Student: The target is a SnoaL-like domain-containing protein from Gammaproteobacteria.

Target sequence: MAFTEQEKLTIEIIDKQLDAYNNRDIEAFAATYHDDVEIHAFPGGLQYQGKDELIKRYGAKFSSLVYLNATSLNRIVNGSYLIDKERACSASETPENIETDVVVIASYQVEDGLIKRVCFMRD

Starting minibinder: QEFYDRANGSPEGRKKVIKELEKKAKEKGEKTALFYIRYLKKADDKNFADFLSLALAVLYNMPVFLKFN

Backbone model:
Amino acid sequence: MAFTEQEKLTIEIIDKQLDAYNNRDIEAFAATYHDDVEIHAFPGGLQYQGKDELIKRYGAKFSSLVYLNATSLNRIVNGSYLIDKERACSASETPENIETDVVVIASYQVEDGLIKRVCFMRD
Amino acid sequence: QEFYDRANGSPEGRKKVIKELEKKAKEKGEKTALFYIRYLKKADDKNFADFLSLALAVLYNMPVFLKFN
Repeated sequence: MAFTEQEKLTIEIIDKQLDAYNNRDIEAFAATYHDDVEIHAFPGGLQYQGKDELIKRYGAKFSSLVYLNATSLNRIVNGSYLIDKERACSASETPENIETDVVVIASYQVEDGLIKRVCFMRD
Repeated sequence: QEFYDRANGSPEGRKKVIKELEKKAKEKGEKTALFYIRYLKKADDKNFADFLSLALAVLYNMPVFLKFN
């Protein structure tokens, strides 16, 4: 099934965000987000809002790791909405010694070509 | 299961389910549920069940299942 032009743009920005994440590139990462981005979790609800807080939290995370990789295992794209079943692996001391290896459901809403809302669902 | 049956029964039933879930999300003050209600309002037919699963997980603590069709 072919993606719409809107869906192609949705895919493009989410993939750009994942590439920045996997390179631990905080500037490229933050550039994919709205200034007033909402970050939600379930359980937990709305965790924080705003690009300044996003940069602080992800900047700290990127700086603390020597290896970080998020891979989309399965994906839904529907207009400006995208859901990734995502496997994320990270290491803080040596890249060969993976400390975190988890699967999460990452749900995204794109608005005006930038990520406006995200929800991370554990389970 | 009742939500899925109602939503699959007719376009009118689907709209009613969405409206009921939105009302519940607003009553609970659950902003994350409203996030997934936005998905439901825009869902095409193949994705509706997956998006409903997510909304129900947040609102009623139900298990998540996604088909990724």

All structures and binding effects here are computed, and only experiments could confirm them. What happens with Y36L, Y39L and F68Q in the binder?

Tutor: That mutant is predicted to be strongly deleterious. In binder helix 3, Tyr36 hydrogen-bonds to target Ser107 and Tyr39 rests against target Tyr81 and Ile83, while Phe68 in the tail lies by target Ile76. With these rings gone, no reliable binding position emerges, though no single swap can be blamed.

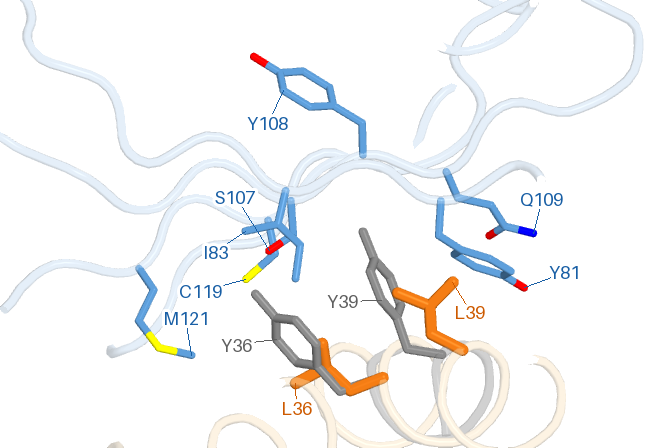
Y36L and Y39L overlaid on the earlier pose near target Tyr81, Ile83 and Ser107, with old side chains gray, new ones orange and target residues blue. These views use one predicted model apiece and draw its polar contacts as dashes; the discussion ignores those that don't recur across predictions.

Student: What about F35S, R38D and Y39M?

Tutor: The predicted effect is strongly negative. Binder Phe35 covers target Ser107, Arg117, Val118 and Cys119, and its helix neighbors Arg38 and Tyr39 lean on target Tyr81. The mutant cannot be placed with confidence, perhaps because smaller side chains leave too much of the target's sheet uncovered.

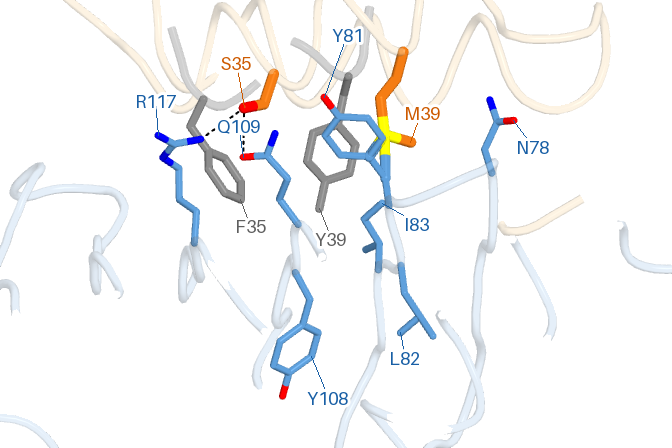
F35S and Y39M near target Tyr81, Ile83 and Arg117.

Student: And F35I, Y36E and F51Y?

Tutor: Together they are predicted to be very harmful. Besides removing rings from helix 3, they put a charge where the binder met target Cys119 and Met121, and add a hydroxyl to Phe51 of helix 4, which touches target Ile76, Asn78 and Ile83. No dependable complex forms, plausibly because these largely nonpolar patches suit polar groups poorly.

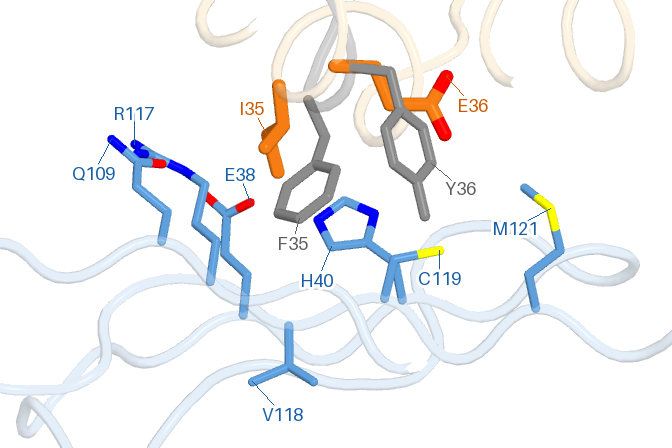
F35I and Y36E overlaid on the earlier pose near target Arg117, Cys119 and Met121.

Student: What does F65S do?

Tutor: It is predicted to be beneficial, and this mutant replaces the start as the incumbent, the design that further swaps build on. Neither side chain at this loop position holds a steady contact with the target. Binder Leu54 gains contact with target Ile83, but nothing directly explains the improvement.

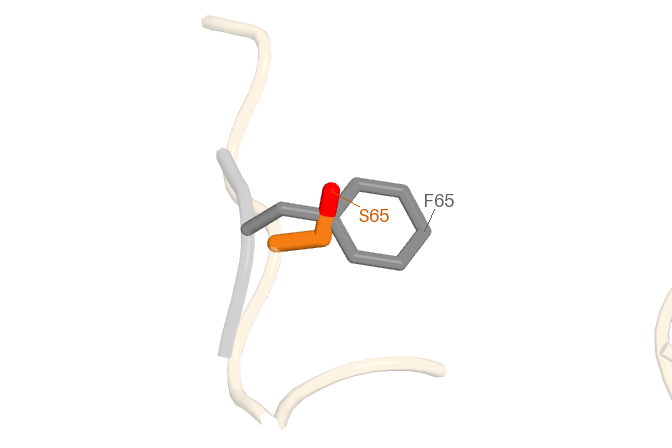
F65S, with no target residue close enough to draw.

Student: How does Y36F fare?

Tutor: It is predicted to be neutral, so the incumbent keeps tyrosine. Phenylalanine loses the hydrogen bond to target Ser107 but still sits against Ser107, Cys119 and Met121, while binder Thr32 gains a hydrogen bond to the backbone of target Leu46. The ring seems to matter more than its hydroxyl.

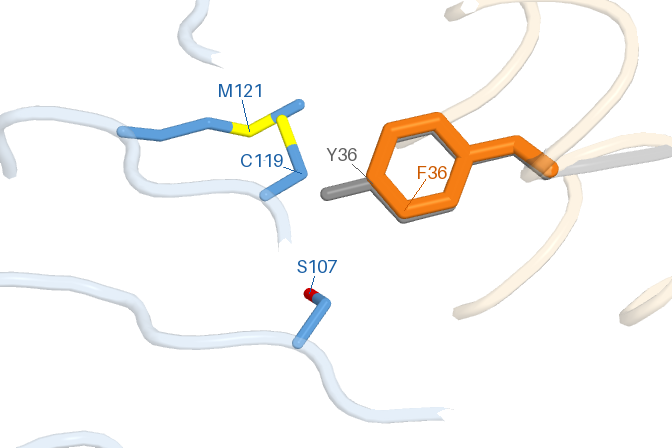
Y36F beside target Ser107, Cys119 and Met121.

Student: What about K46R, L54K and F68K?

Tutor: This set is predicted to be highly deleterious. Binder Lys46 only grazes target Met1, but Leu54 meets target Ile83 and Met121, and Phe68 meets target Asn74, Arg75, Ile76 and Lys85. The mutant has no convincing placement. Lysines probably fit badly against nonpolar or positively charged neighbors, though the swaps are not separated.

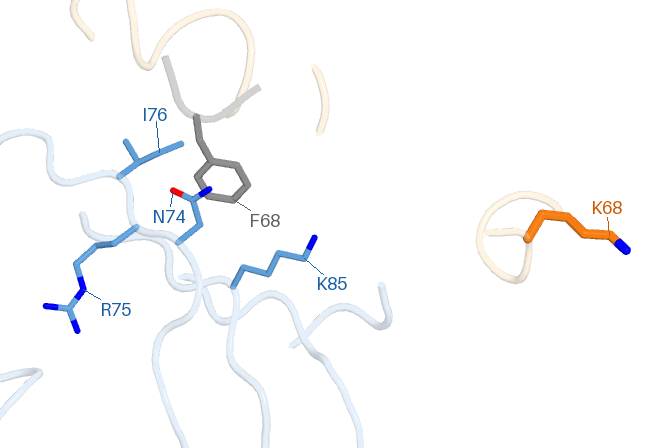
F68K overlaid on the earlier pose near target Asn74, Arg75, Ile76 and Lys85.

Student: And T32S?

Tutor: Its predicted effect is strongly negative. Thr32, in binder helix 3, both hydrogen-bonds to target His40 and nestles against it. Serine keeps the bond but loses the packing, which suggests that threonine's methyl group helps seat this part of the helix.

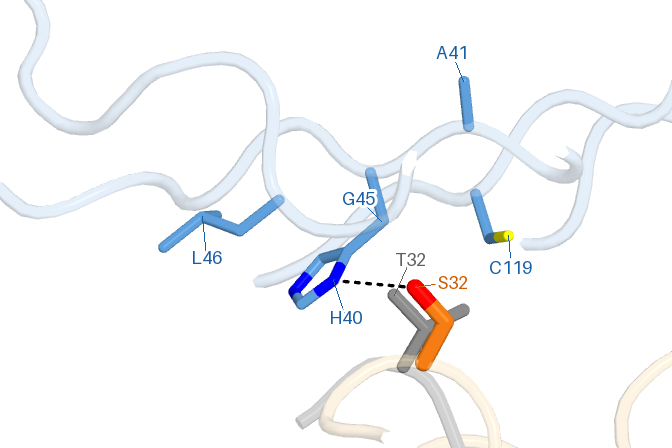
T32S near target His40 and Leu46.

Student: What comes of R38E, Y39M and K67F?

Tutor: They are predicted to be helpful, and all three enter the incumbent. Binder Arg38 lay against target Tyr81, close to the like charge of target Arg117; glutamate removes that pairing and only brushes Tyr81. Met39 keeps contact with target Tyr81 and Ile83 but gives up a hydrogen bond to the backbone of target Tyr108. Phe67 reaches target Ile105, where lysine had no steady partner.

The tail also shifts: Leu66 leaves target Ile105, Phe68 leaves target Arg75, and Val64 finds target Phe42. Less repulsion and new nonpolar contact could both contribute, but neither is isolated.

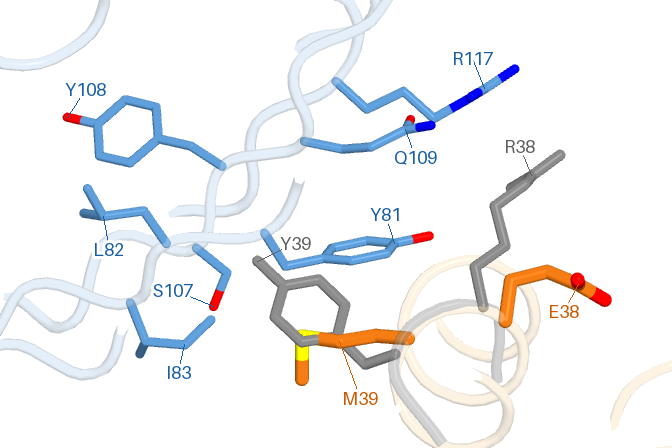
R38E and Y39M near target Tyr81, Ile83 and Arg117.

Student: How about V58A, F67K and F68V?

Tutor: That combination is predicted to be very harmful. In binder helix 4, Ala58 scarcely reaches target Phe42, which valine rested on. Lys67 lets go of target Ile105, although Leu66 returns there. Phe68 had settled along target Val103 to Ile105, Arg122 and Asp123, whereas Val68 lies by target Asn74 to Ile76. Reduced nonpolar coverage is a likely cause.

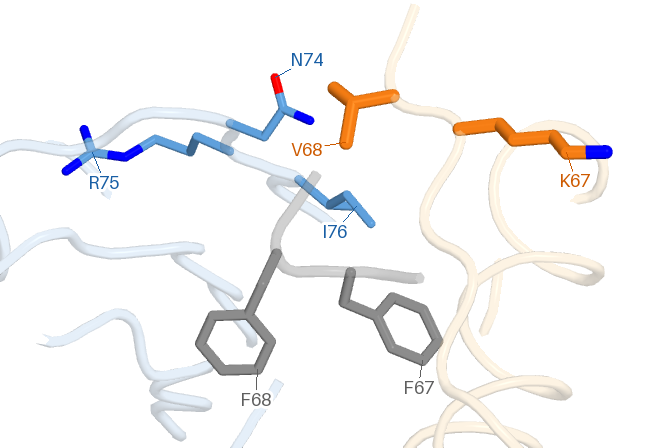
F67K and F68V near target Asn74, Arg75 and Ile76, with the old binder overlaid on the new pose.

Student: What does T32S do in the current incumbent?

Tutor: The predicted effect is negative. Here serine stays against target His40 but loses threonine's hydrogen bonds to it and to the target's Leu46 backbone. Binder Val64 also leaves target Phe42, and a new salt bridge from binder Lys31 to target Glu38 apparently cannot compensate. In both backgrounds, serine does only part of threonine's job.

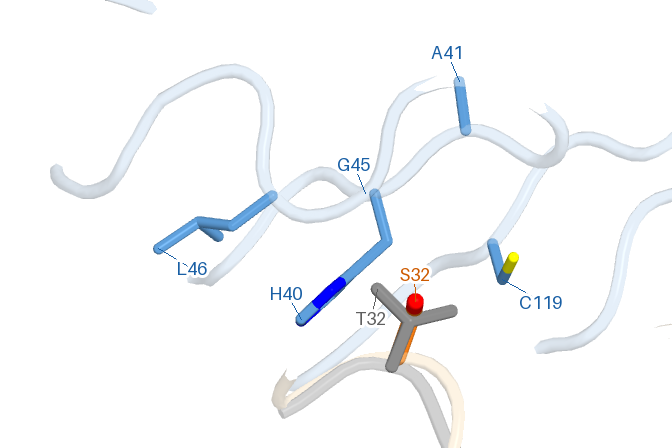
T32S beside target His40, Gly45 and Leu46.

Student: And Y36K?

Tutor: It is predicted to be severely deleterious. Tyrosine lay over target Ser107, Cys119 and Met121, and with lysine the binder has no trustworthy docking position. Since phenylalanine is tolerated, this patch probably prefers a flat, uncharged ring to a flexible, charged chain.

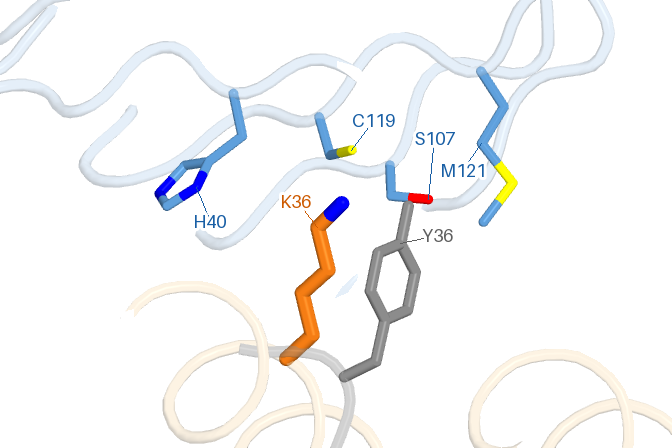
Y36K overlaid on the earlier pose near target Ser107, Cys119 and Met121.

Student: What about E2S?

Tutor: The predicted effect is positive, and Ser2 joins the incumbent. Neither glutamate nor serine steadily touches the target from this loop at the binder's N-terminus, so the contacts do not explain the gain.

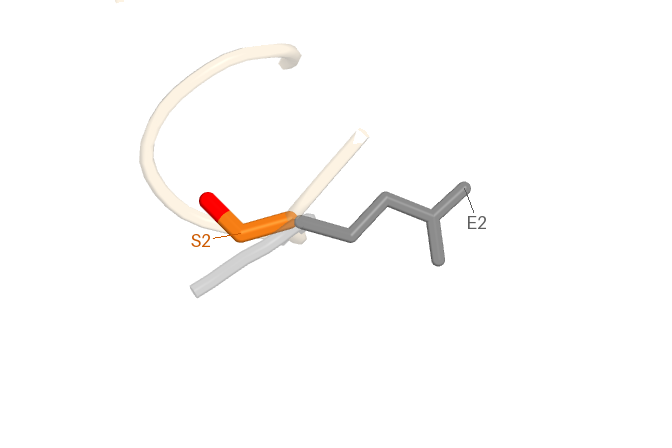
E2S, with no target residue near enough to show.

Student: How does T32V do?

Tutor: It is predicted to be harmful. Valine has threonine's shape without its hydroxyl, and it loses the hydrogen bonds to target His40 and Leu46, touching target Phe42 and Cys119 instead. Binder Glu38 gains a salt bridge to target Arg117 and a hydrogen bond to target Tyr81, but these seem not to make up the loss.

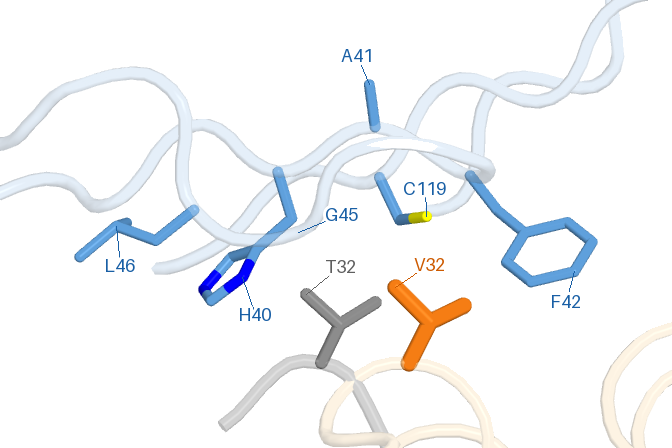
T32V near target His40, Phe42, Leu46 and Cys119.

Student: What of K42G, S65Q and F68N?

Tutor: They are predicted to be harmless but bring no gain, so the incumbent stands. Gly42, in helix 3, loses lysine's contact with target Tyr81 but keeps the backbone hydrogen bond to target Asn78, which needs no side chain. Ser65 only skimmed target Asp123, and neither Gln65 nor Asn68 has a steady partner. Binder Leu66 picks up target Ile105 and Phe67 picks up target Asn74 and Arg75, perhaps offsetting the loss of Phe68's broad contact.

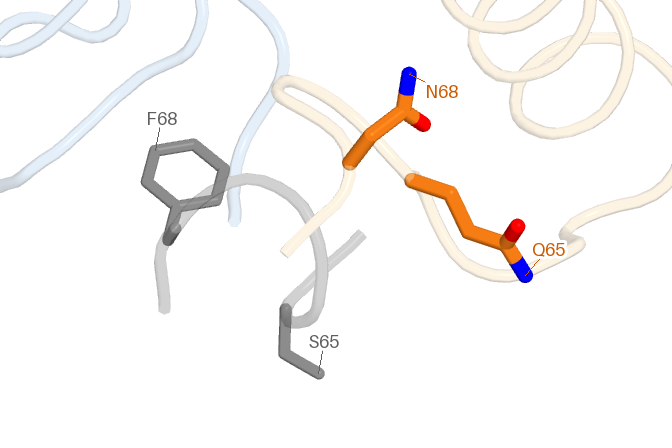
S65Q and F68N, with the old binder overlaid on the new pose and no target residue close enough to draw.

Student: And Y36W, E38I and F68I?

Tutor: The predicted effect is strongly negative. Binder Glu38 hardly touched the target, but Tyr36 fitted against target Cys119 and Met121, and Phe68 spread along target Val103 to Ile105. No clear binding arrangement remains. Tryptophan may be too bulky here, though either isoleucine could share the blame.

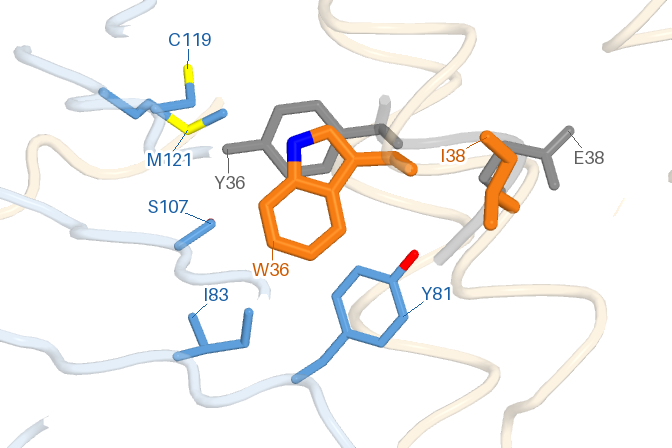
Y36W and E38I overlaid on the earlier pose near target Tyr81, Ser107 and Met121.

Student: What does M39R do?

Tutor: This swap is predicted to be strongly deleterious. Methionine lay against target Tyr81 and Ile83. With arginine the binder docks differently, forming a salt bridge to target Asp52 and touching target Ile55. The original nonpolar patch presumably accommodates a charge poorly.

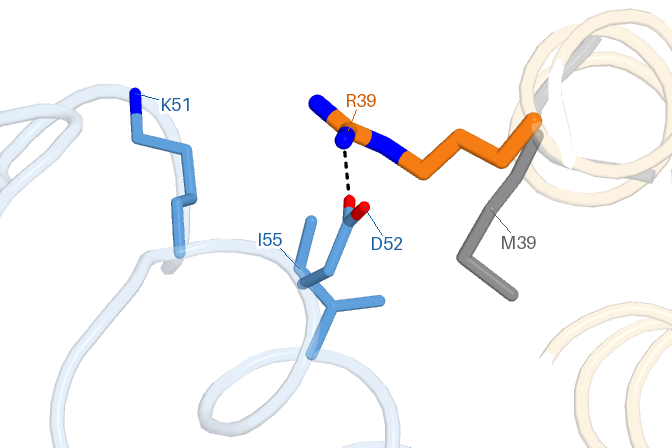
M39R near target Lys51, Asp52 and Ile55, with the old binder overlaid on the new pose.

Student: And T32I?

Tutor: It is predicted to be very harmful. Isoleucine's side chain cannot make threonine's hydrogen bonds to target His40 and Leu46, and the binder's placement becomes uncertain. Its extra bulk may explain why it costs more than valine.

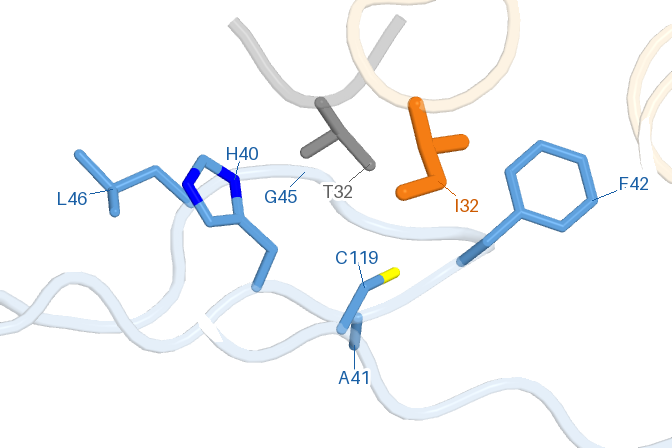
T32I near target His40, Phe42 and Leu46.

Student: Which design comes out best overall?

Tutor: The incumbent carrying E2S, R38E, Y39M, F65S and K67F. Relative to the start, their combined predicted effect is strongly positive, and the interface is modelled with confidence.

Final sequence: QSFYDRANGSPEGRKKVIKELEKKAKEKGEKTALFYIEMLKKADDKNFADFLSLALAVLYNMPVSLFFN

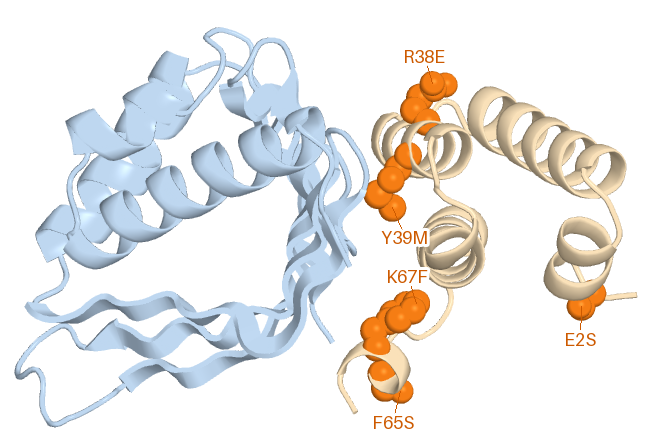
The whole final complex, with the target pale blue, the binder pale orange and side chains that differ from the start as orange spheres.

Student: What does this target want from a binder?

Tutor: The predictions favor nonpolar coverage of its sheet, edged with hydrogen bonds. The clearest preferences are in binder helix 3. Position 32 favors threonine, apparently for both its hydroxyl and its methyl, beside target His40 and Leu46. Position 36 favors tyrosine or phenylalanine over target Ser107, Cys119 and Met121. Position 39 accepts methionine or tyrosine against target Tyr81 and Ile83.

Binder Phe35, Phe51, Leu54 and Val58 extend that nonpolar face and look worth keeping, though they change only in groups. The same caution applies to the gain with Phe67 on target Ile105 and glutamate replacing Arg38 near target Arg117. The tail seems more adaptable, since Phe68 can go in a mutant where its neighbors make new contacts.

The predictions disfavor lysine at 36, arginine at 39, serine, valine or isoleucine at 32, and stripping several interface rings at once. They also give little reason to trade these core contacts for a new salt bridge.